# Substitutions in a minibinder against a four helix bundle protein

The target is a four helix bundle protein from the PVC group.

Target sequence: MDLAQLVYQLTNTFPVDERFTLTSQLRRCATSIPSNIAEGQGRYSQPDFKRFLSIAHGSVRELETQILLAERLGYLEDQAVKQSLDLAAEAGRLIRGLANSIKTA

Starting binder sequence: MSKFQKTILKIAQTVVRILKVLHGPSVKVSKKKVLEYLKNPNKPASSASEEASKTGAFAIRAMGLKSEEEIDEVIEKLNNA

Structure prediction before any mutation:
């Protein structure tokens, strides 16, 4: 009885704690996109810049995965999932377009 | 503004919009924080608004902007994204 009550109380607060952790992960994934672009721009080699754009595109994929995980865990509303995935896809297209504008040797 | 700079700005605007969708419309890019992150890019961010300001600093650096007028213009565009 007392153990079952404690387990219930701990699991009731569990989704709130995971929500804060997940929102920090989502926030950092989103910020890594411009961070990798800025890092690549500081380099003088076009192949190095194209590499950092590839890493930035990988950050978009990671963000999409984290959004979908948040959806499955019930931490994001359907409208927020749709809006954020649409925006992530837009960021991916912009990054790919930028990378394709760079000729390689 | 060059096509390259415009694309960087669009990416940063998209990231700020993502932060607003996930964390709410009160997410704001602060000029004070942008200037702090331009000086110390490794300083950790503790809120969605700090992450948005850090995004702005990264975009400004990638665009190669140095004047305060250009920085102010980018911040306004990010907040109106």

All structures and binding changes here are computed predictions, and none has been checked by measurement.

## Mutant 1

The binder changes T to Q at position 14 and E to R at position 51, and predicted affinity falls sharply. In the parent sequence, T14 rests against target L87 and A91, while E51 forms a salt bridge with target R27 and a hydrogen bond to T31. The mutant has no reliable pose. Placing arginine beside R27 could turn attraction into repulsion, though the longer glutamine may also contribute.

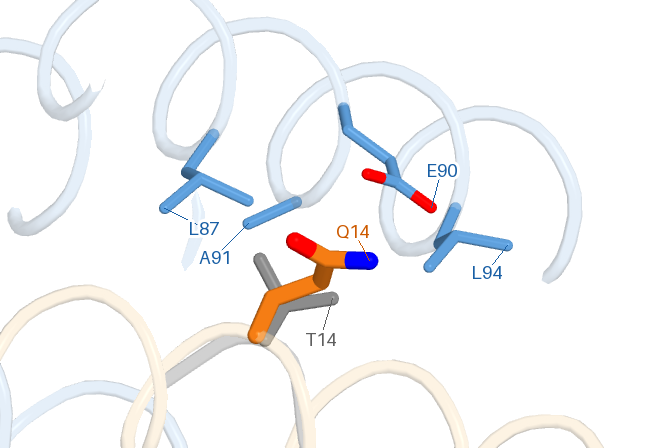
T to Q at position 14, with the mutant laid onto the parent's pose near target L87, A91 and L94 (old side chain gray, new orange, target residues blue). Throughout, dashed lines are the polar contacts of just the one model drawn; the text follows the consensus of the predictions, so the two can differ.

## Mutant 2

Changing V to T at position 21 and T to V at position 55 is predicted to weaken binding. T21 keeps valine's contacts with target A80 and Q83, reaches S84 and hydrogen bonds to Q83. On the binder's third helix, V55 retains target P34 and adds T31. These extra contacts do not explain the loss, although partly burying a new hydroxyl can cost more than its hydrogen bond repays.

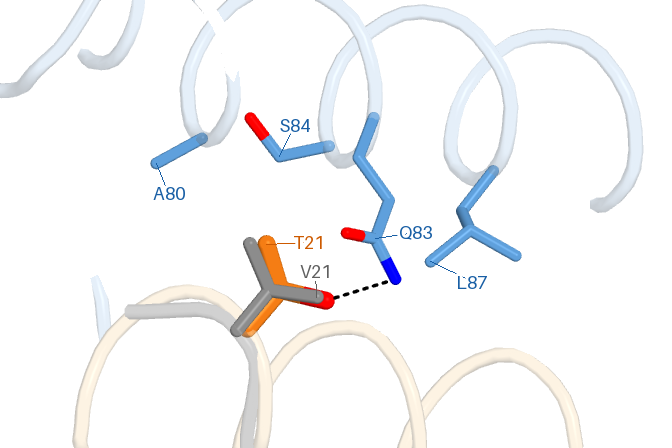
V to T at position 21, beside target A80, Q83, S84 and L87.

## Mutant 3

With R to T at position 17, the modelled interface deteriorates badly. Both side chains touch target L87, and the only contact lost is a distant one, between binder F58 and target A38. That hardly accounts for so large an effect. Arginine's reach and positive charge may matter, since target E90 lies nearby.

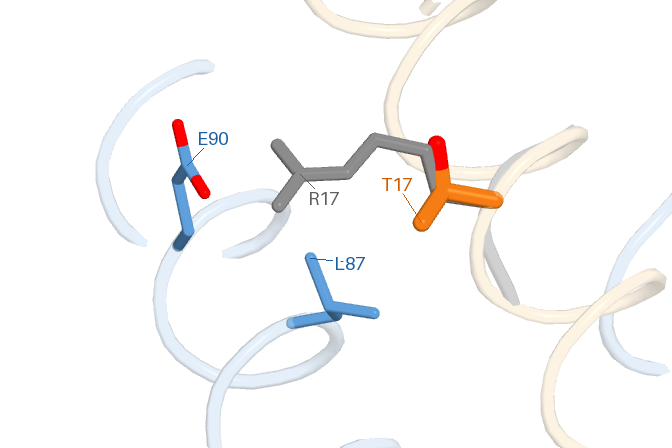
R to T at position 17, near target L87 and E90.

## Mutant 4

R to P at position 17 gives a predicted loss. Proline still meets target L87, while binder T14 gains target E90 and binder I18 gains target A88. Proline removes the charge and tends to disrupt helices, either of which might outweigh those additions. The contacts do not show why it fares less badly than threonine.

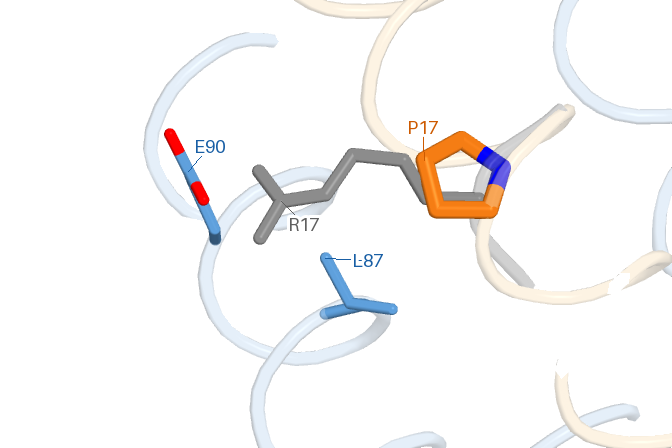
R to P at position 17, near target L87 and E90.

## Mutant 5

Combining I to Y at position 11 with S to Y at position 47 is predicted to be very harmful. Binder I11 normally sits among target I37, L94 and I95, whereas S47, in a loop, only grazes target R27. No dependable pose emerges. A bulky, polar-tipped ring may fit poorly in the hydrophobic site around position 11, but the two substitutions cannot be separated.

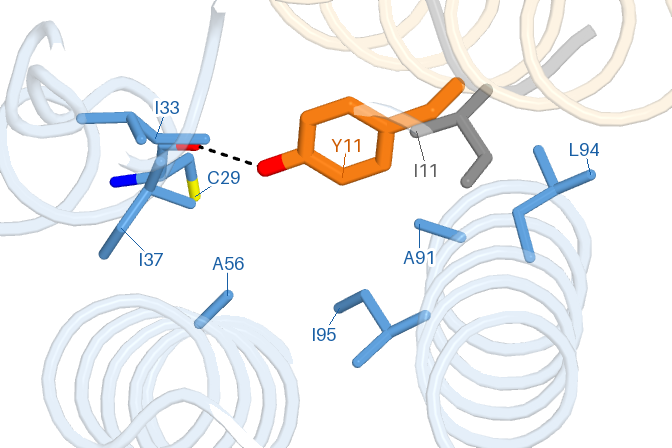
I to Y at position 11, with target residues including I33, I37, L94 and I95.

## Mutant 6

Predicted affinity drops steeply with L to A at position 19. Leucine lies against target R27, whose long carbon chain offers a packing surface, while alanine makes no lasting contact. The pose moves, separating binder V15 from target I33 and binder F58 from target A38. L19 therefore seems to help seat the whole binder.

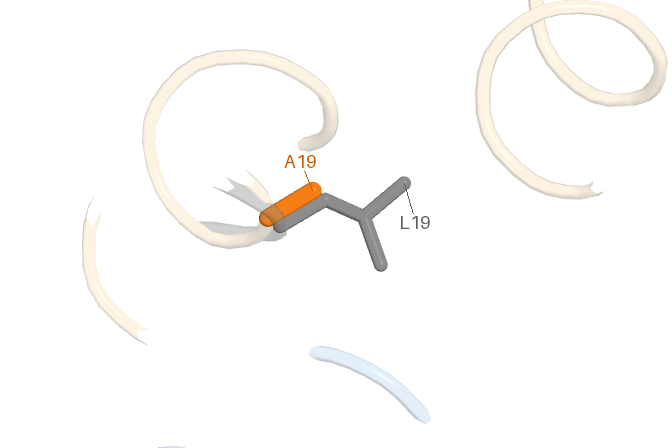
L to A at position 19, with the parent laid onto the new pose and no target residue close enough to draw.

## Mutant 7

I to M at position 11 together with F to E at position 58 produces a large predicted loss. In the parent sequence, the F58 ring covers target T31, P34, S35 and A38. The mutant cannot be placed with confidence. Glutamate brings charge to a patch of small, uncharged residues, and flexible methionine may fill the I11 site less snugly. Either could be responsible.

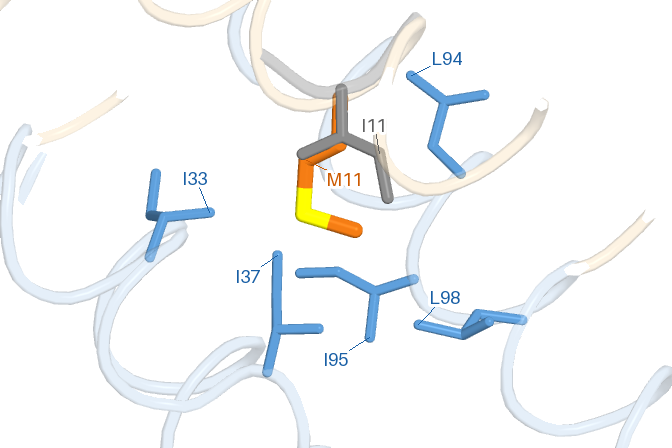
I to M at position 11, among target I33, I37, L94, I95 and L98.

## Mutant 8

Shortening I to V at position 18 is predicted to weaken binding greatly. Isoleucine spans target L63 and L87, but valine reaches only L87. The residues differ by just a methylene group, which suggests that reaching L63 is an important part of the hydrophobic fit.

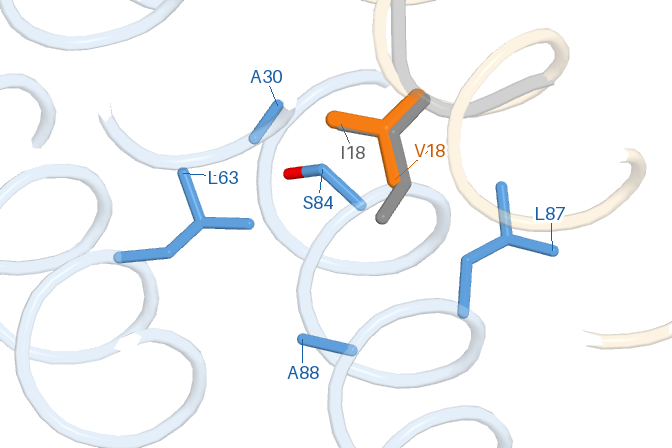
I to V at position 18, with target residues including L63, L87 and A88.

## Mutant 9

For F to L at position 58 alone, predicted affinity falls a long way. The ring's packing along target T31 to A38 is gone, and no trustworthy pose replaces it. Leucine is hydrophobic too, so this shallow patch probably needs the broad, flat face of an aromatic side chain.

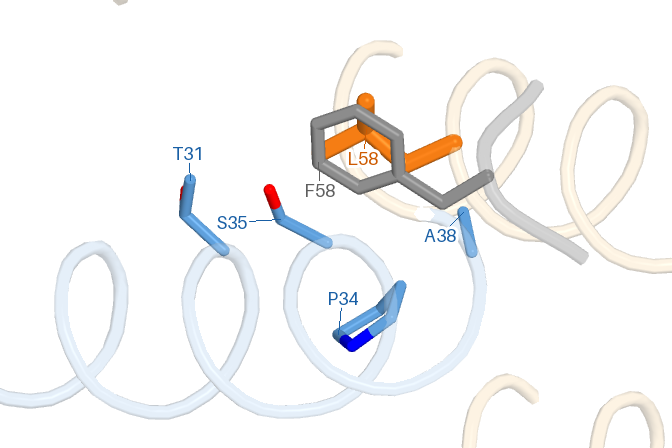
F to L at position 58, facing target T31, P34, S35 and A38.

## Mutant 10

The modelled interface deteriorates severely with I to L at position 11 and E to M at position 51. The pose is too uncertain to assign contacts. Methionine cannot reproduce the salt bridge to target R27, and leucine branches differently from isoleucine, which could disturb packing against target I37, L94 and I95. Their separate effects are unknown.

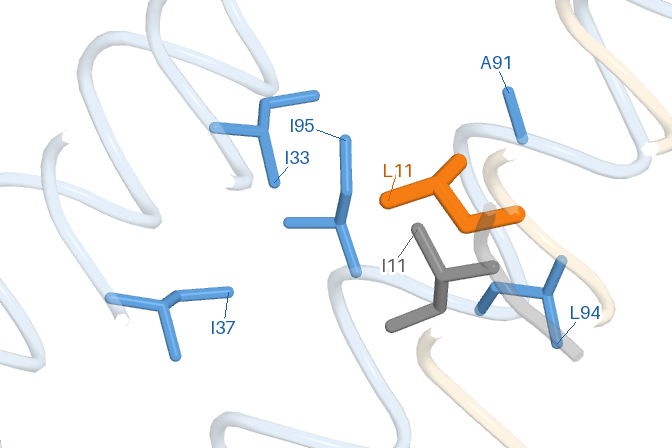
I to L at position 11, with target residues including I37, L94 and I95.

## Mutant 11

F to L at position 4 plus V to L at position 15 is predicted to be harmful. L4 keeps target F49 and L98 but loses Q41. L15 keeps target I33 and trades A30 for P34. Elsewhere, binder I18 gains target A88 and binder F58 leaves target A38. Less reach at position 4 or more bulk at position 15 might unsettle the fit.

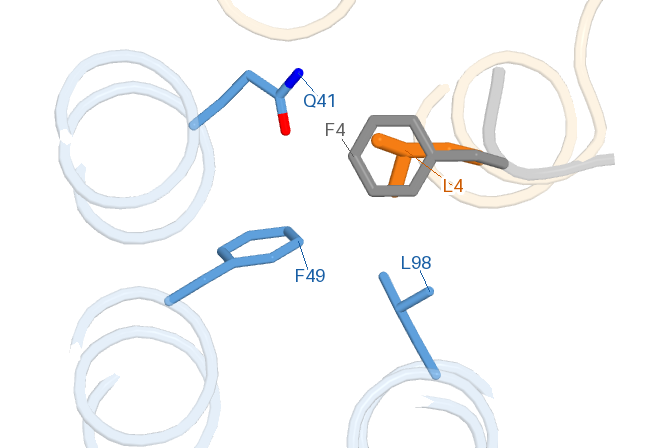
F to L at position 4, near target Q41, F49 and L98.

## Mutant 12

Trimming L to A at position 22 brings a large predicted loss. Leucine, near the end of the binder's first helix, nestles against target L26 and L76. Alanine maintains neither contact, so it likely leaves this hydrophobic corner unfilled.

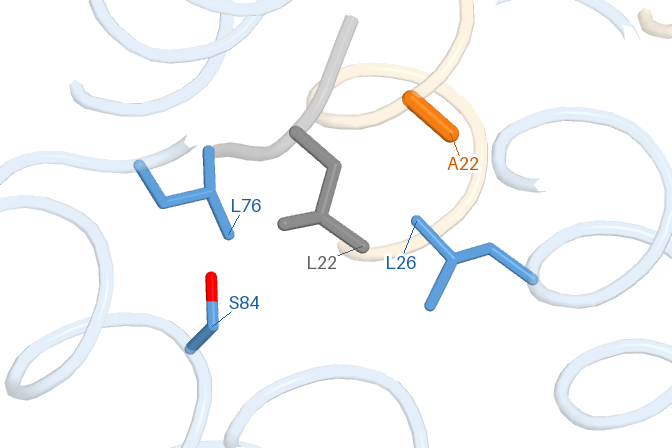
L to A at position 22, near target L26, L76 and S84.

## Mutant 13

R to H at position 17 is predicted to weaken binding substantially. Arginine lies along target L87, but the histidine mutant has no well-defined pose. Like threonine and proline, histidine is shorter and mostly uncharged, consistent with a preference for a long, positive side chain near target E90.

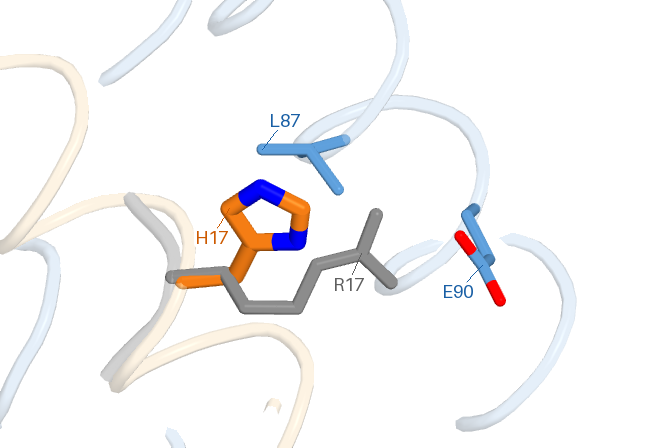
R to H at position 17, near target L87 and E90.

## Mutant 14

With E to D at position 51 and F to Y at position 58, the modelled interface improves. D51 keeps the salt bridge to target R27 and touches T31, though without glutamate's hydrogen bond. Y58 covers target P34, S35 and A38 but loses T31, and binder A62 gains target Q41.

The pair preserves the negative charge and the aromatic ring, which may be why it is tolerated. The contacts do not clearly explain the gain, and neither substitution can be credited alone. This mutant becomes the parent sequence.

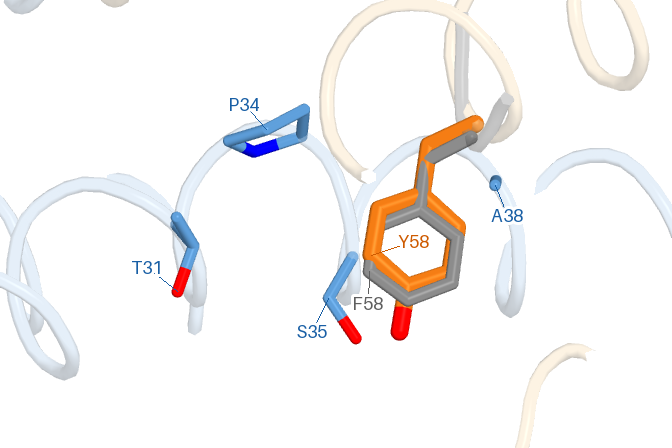
F to Y at position 58, facing target T31, P34, S35 and A38.

## Mutant 15

Predicted affinity rises with F to R at position 4. Arginine keeps phenylalanine's packing against target F49 and L98, and turns the contact with Q41 into a hydrogen bond. Its carbon chain and polar tip seem well suited to this mixed surface, offering a bond that leucine could not.

Elsewhere, binder D51 now hydrogen bonds to target T31, which binder K54 also touches. Binder T7 moves from target L98 to L94, and binder A62 leaves target Q41. R4 joins D51 and Y58 in the parent sequence.

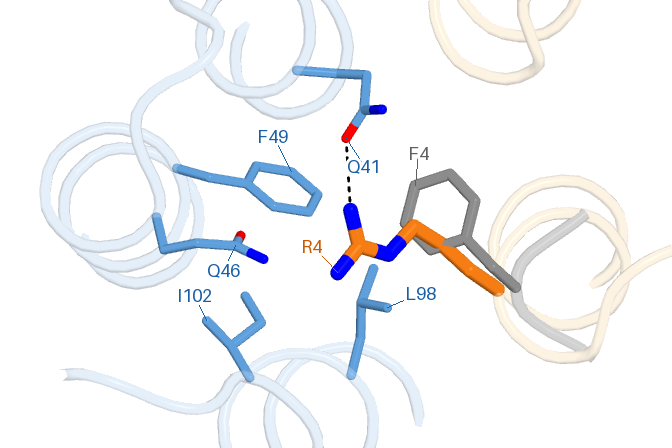
F to R at position 4, with target residues including Q41, F49 and L98.

## Mutant 16

V to F at position 15 is predicted to be very harmful. The ring keeps valine's contacts with target A30, I33 and P34 and adds A91. Farther along the helix, however, binder L19 loses target R27, and binder V21 and L22 lose target S84. The extra bulk probably props the helix away from the target.

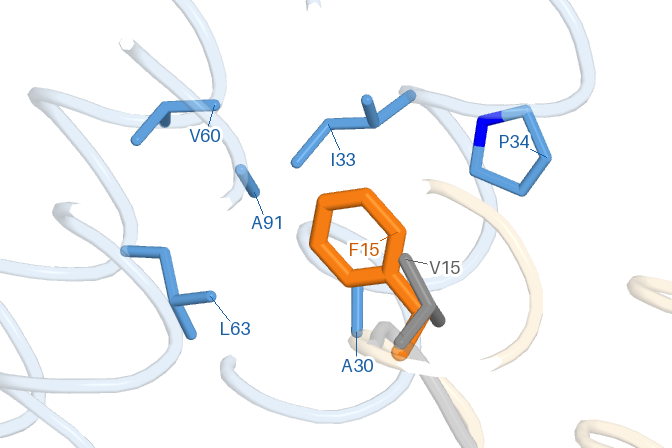
V to F at position 15, with target residues including A30, I33, P34 and A91.

## Mutant 17

On the current parent sequence, I to V at position 18 lowers predicted affinity, though less drastically than in mutant 8. Valine again keeps target L87 and misses L63, and binder V21 also loses target S84. Seeing this in both backgrounds supports the inference that position 18 needs isoleucine's reach.

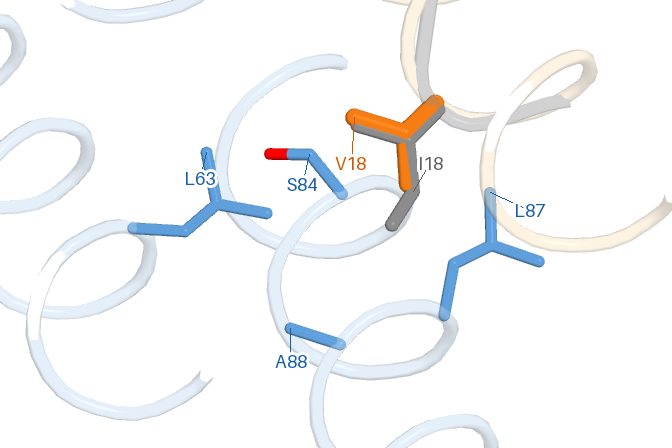
I to V at position 18, near target L63, S84, L87 and A88.

## Mutant 18

A to L at position 48 with A to R at position 62 yields a large predicted loss. Position 48 goes from brushing target R27 to packing against T31, while position 62 leaves target I37 and A38 for Y44. The binder shifts: its R4 loses target F49 and the hydrogen bond to Q41, and its V15 loses target A30. One or both larger residues may keep the third helix from lying close.

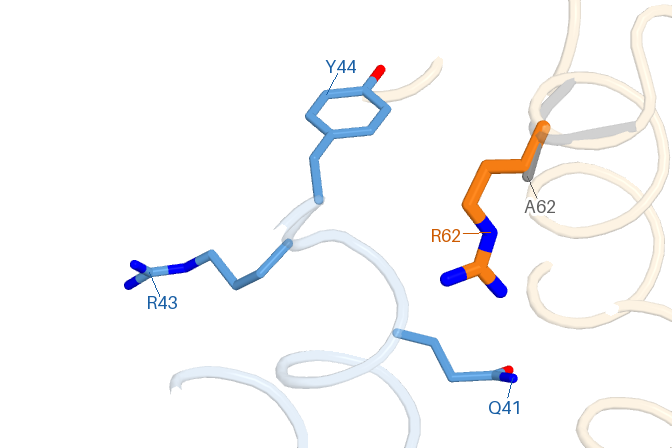
A to R at position 62, with the parent laid onto the new pose near target Q41, R43 and Y44.

## Mutant 19

Predicted affinity falls sharply with I to F at position 11. Isoleucine fits among target I37, L94 and I95, whereas phenylalanine gives no credible pose. This substitution comes alone, so hydrophobicity is evidently not enough here. A shape-sensitive site would also fit the paired tyrosine, methionine and leucine results.

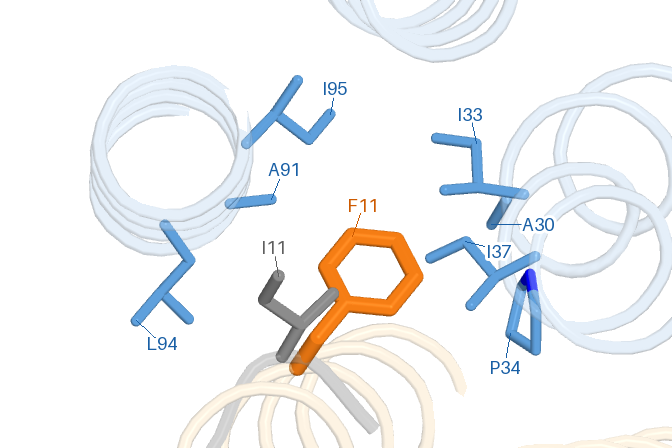
I to F at position 11, with target residues including I33, I37, L94 and I95.

## The final design and what the target wants

The best design is mutant 15, carrying F to R at position 4, E to D at position 51 and F to Y at position 58. Its modelled interface is confident, with a large predicted gain over the start.

Final binder sequence: MSKRQKTILKIAQTVVRILKVLHGPSVKVSKKKVLEYLKNPNKPASSASEDASKTGAYAIRAMGLKSEEEIDEVIEKLNNA

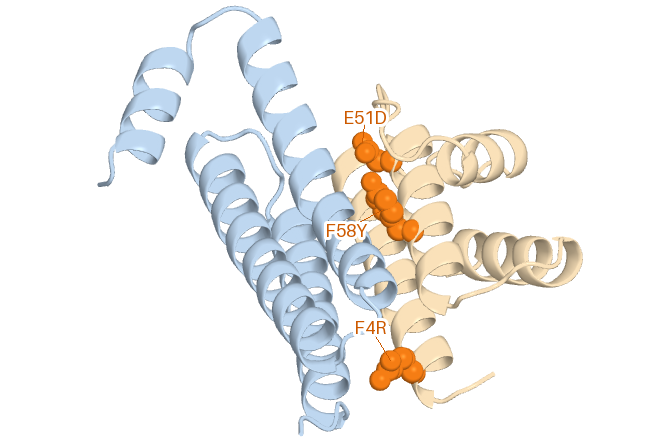
The final complex, with the target pale blue, the binder pale orange and side chains that differ from the start as orange spheres.

The predictions favor closely fitted aliphatic side chains along the binder's first helix: I11 against target I37, L94 and I95; a small V15 against A30, I33 and P34; I18 reaching L63 and L87; L19 along R27; and L22 against L26 and L76.

Around that core, they favor long, positive residues at binder positions 4 and 17. R4 packs against target F49 and L98 while hydrogen bonding to Q41, and R17 forms a salt bridge with target E90 in the final model. On the third helix, they favor an aromatic ring at position 58 over target P34 to A38 and, on the evidence of paired substitutions only, an acid at position 51 facing target R27.

The models argue against aromatic bulk at binder positions 11 and 15, shortening positions 17, 18, 19 or 22, removing the ring at 58, and enlarging 48 and 62 together. Extra contacts alone are a poor guide, since several mutants add them and still lose predicted affinity.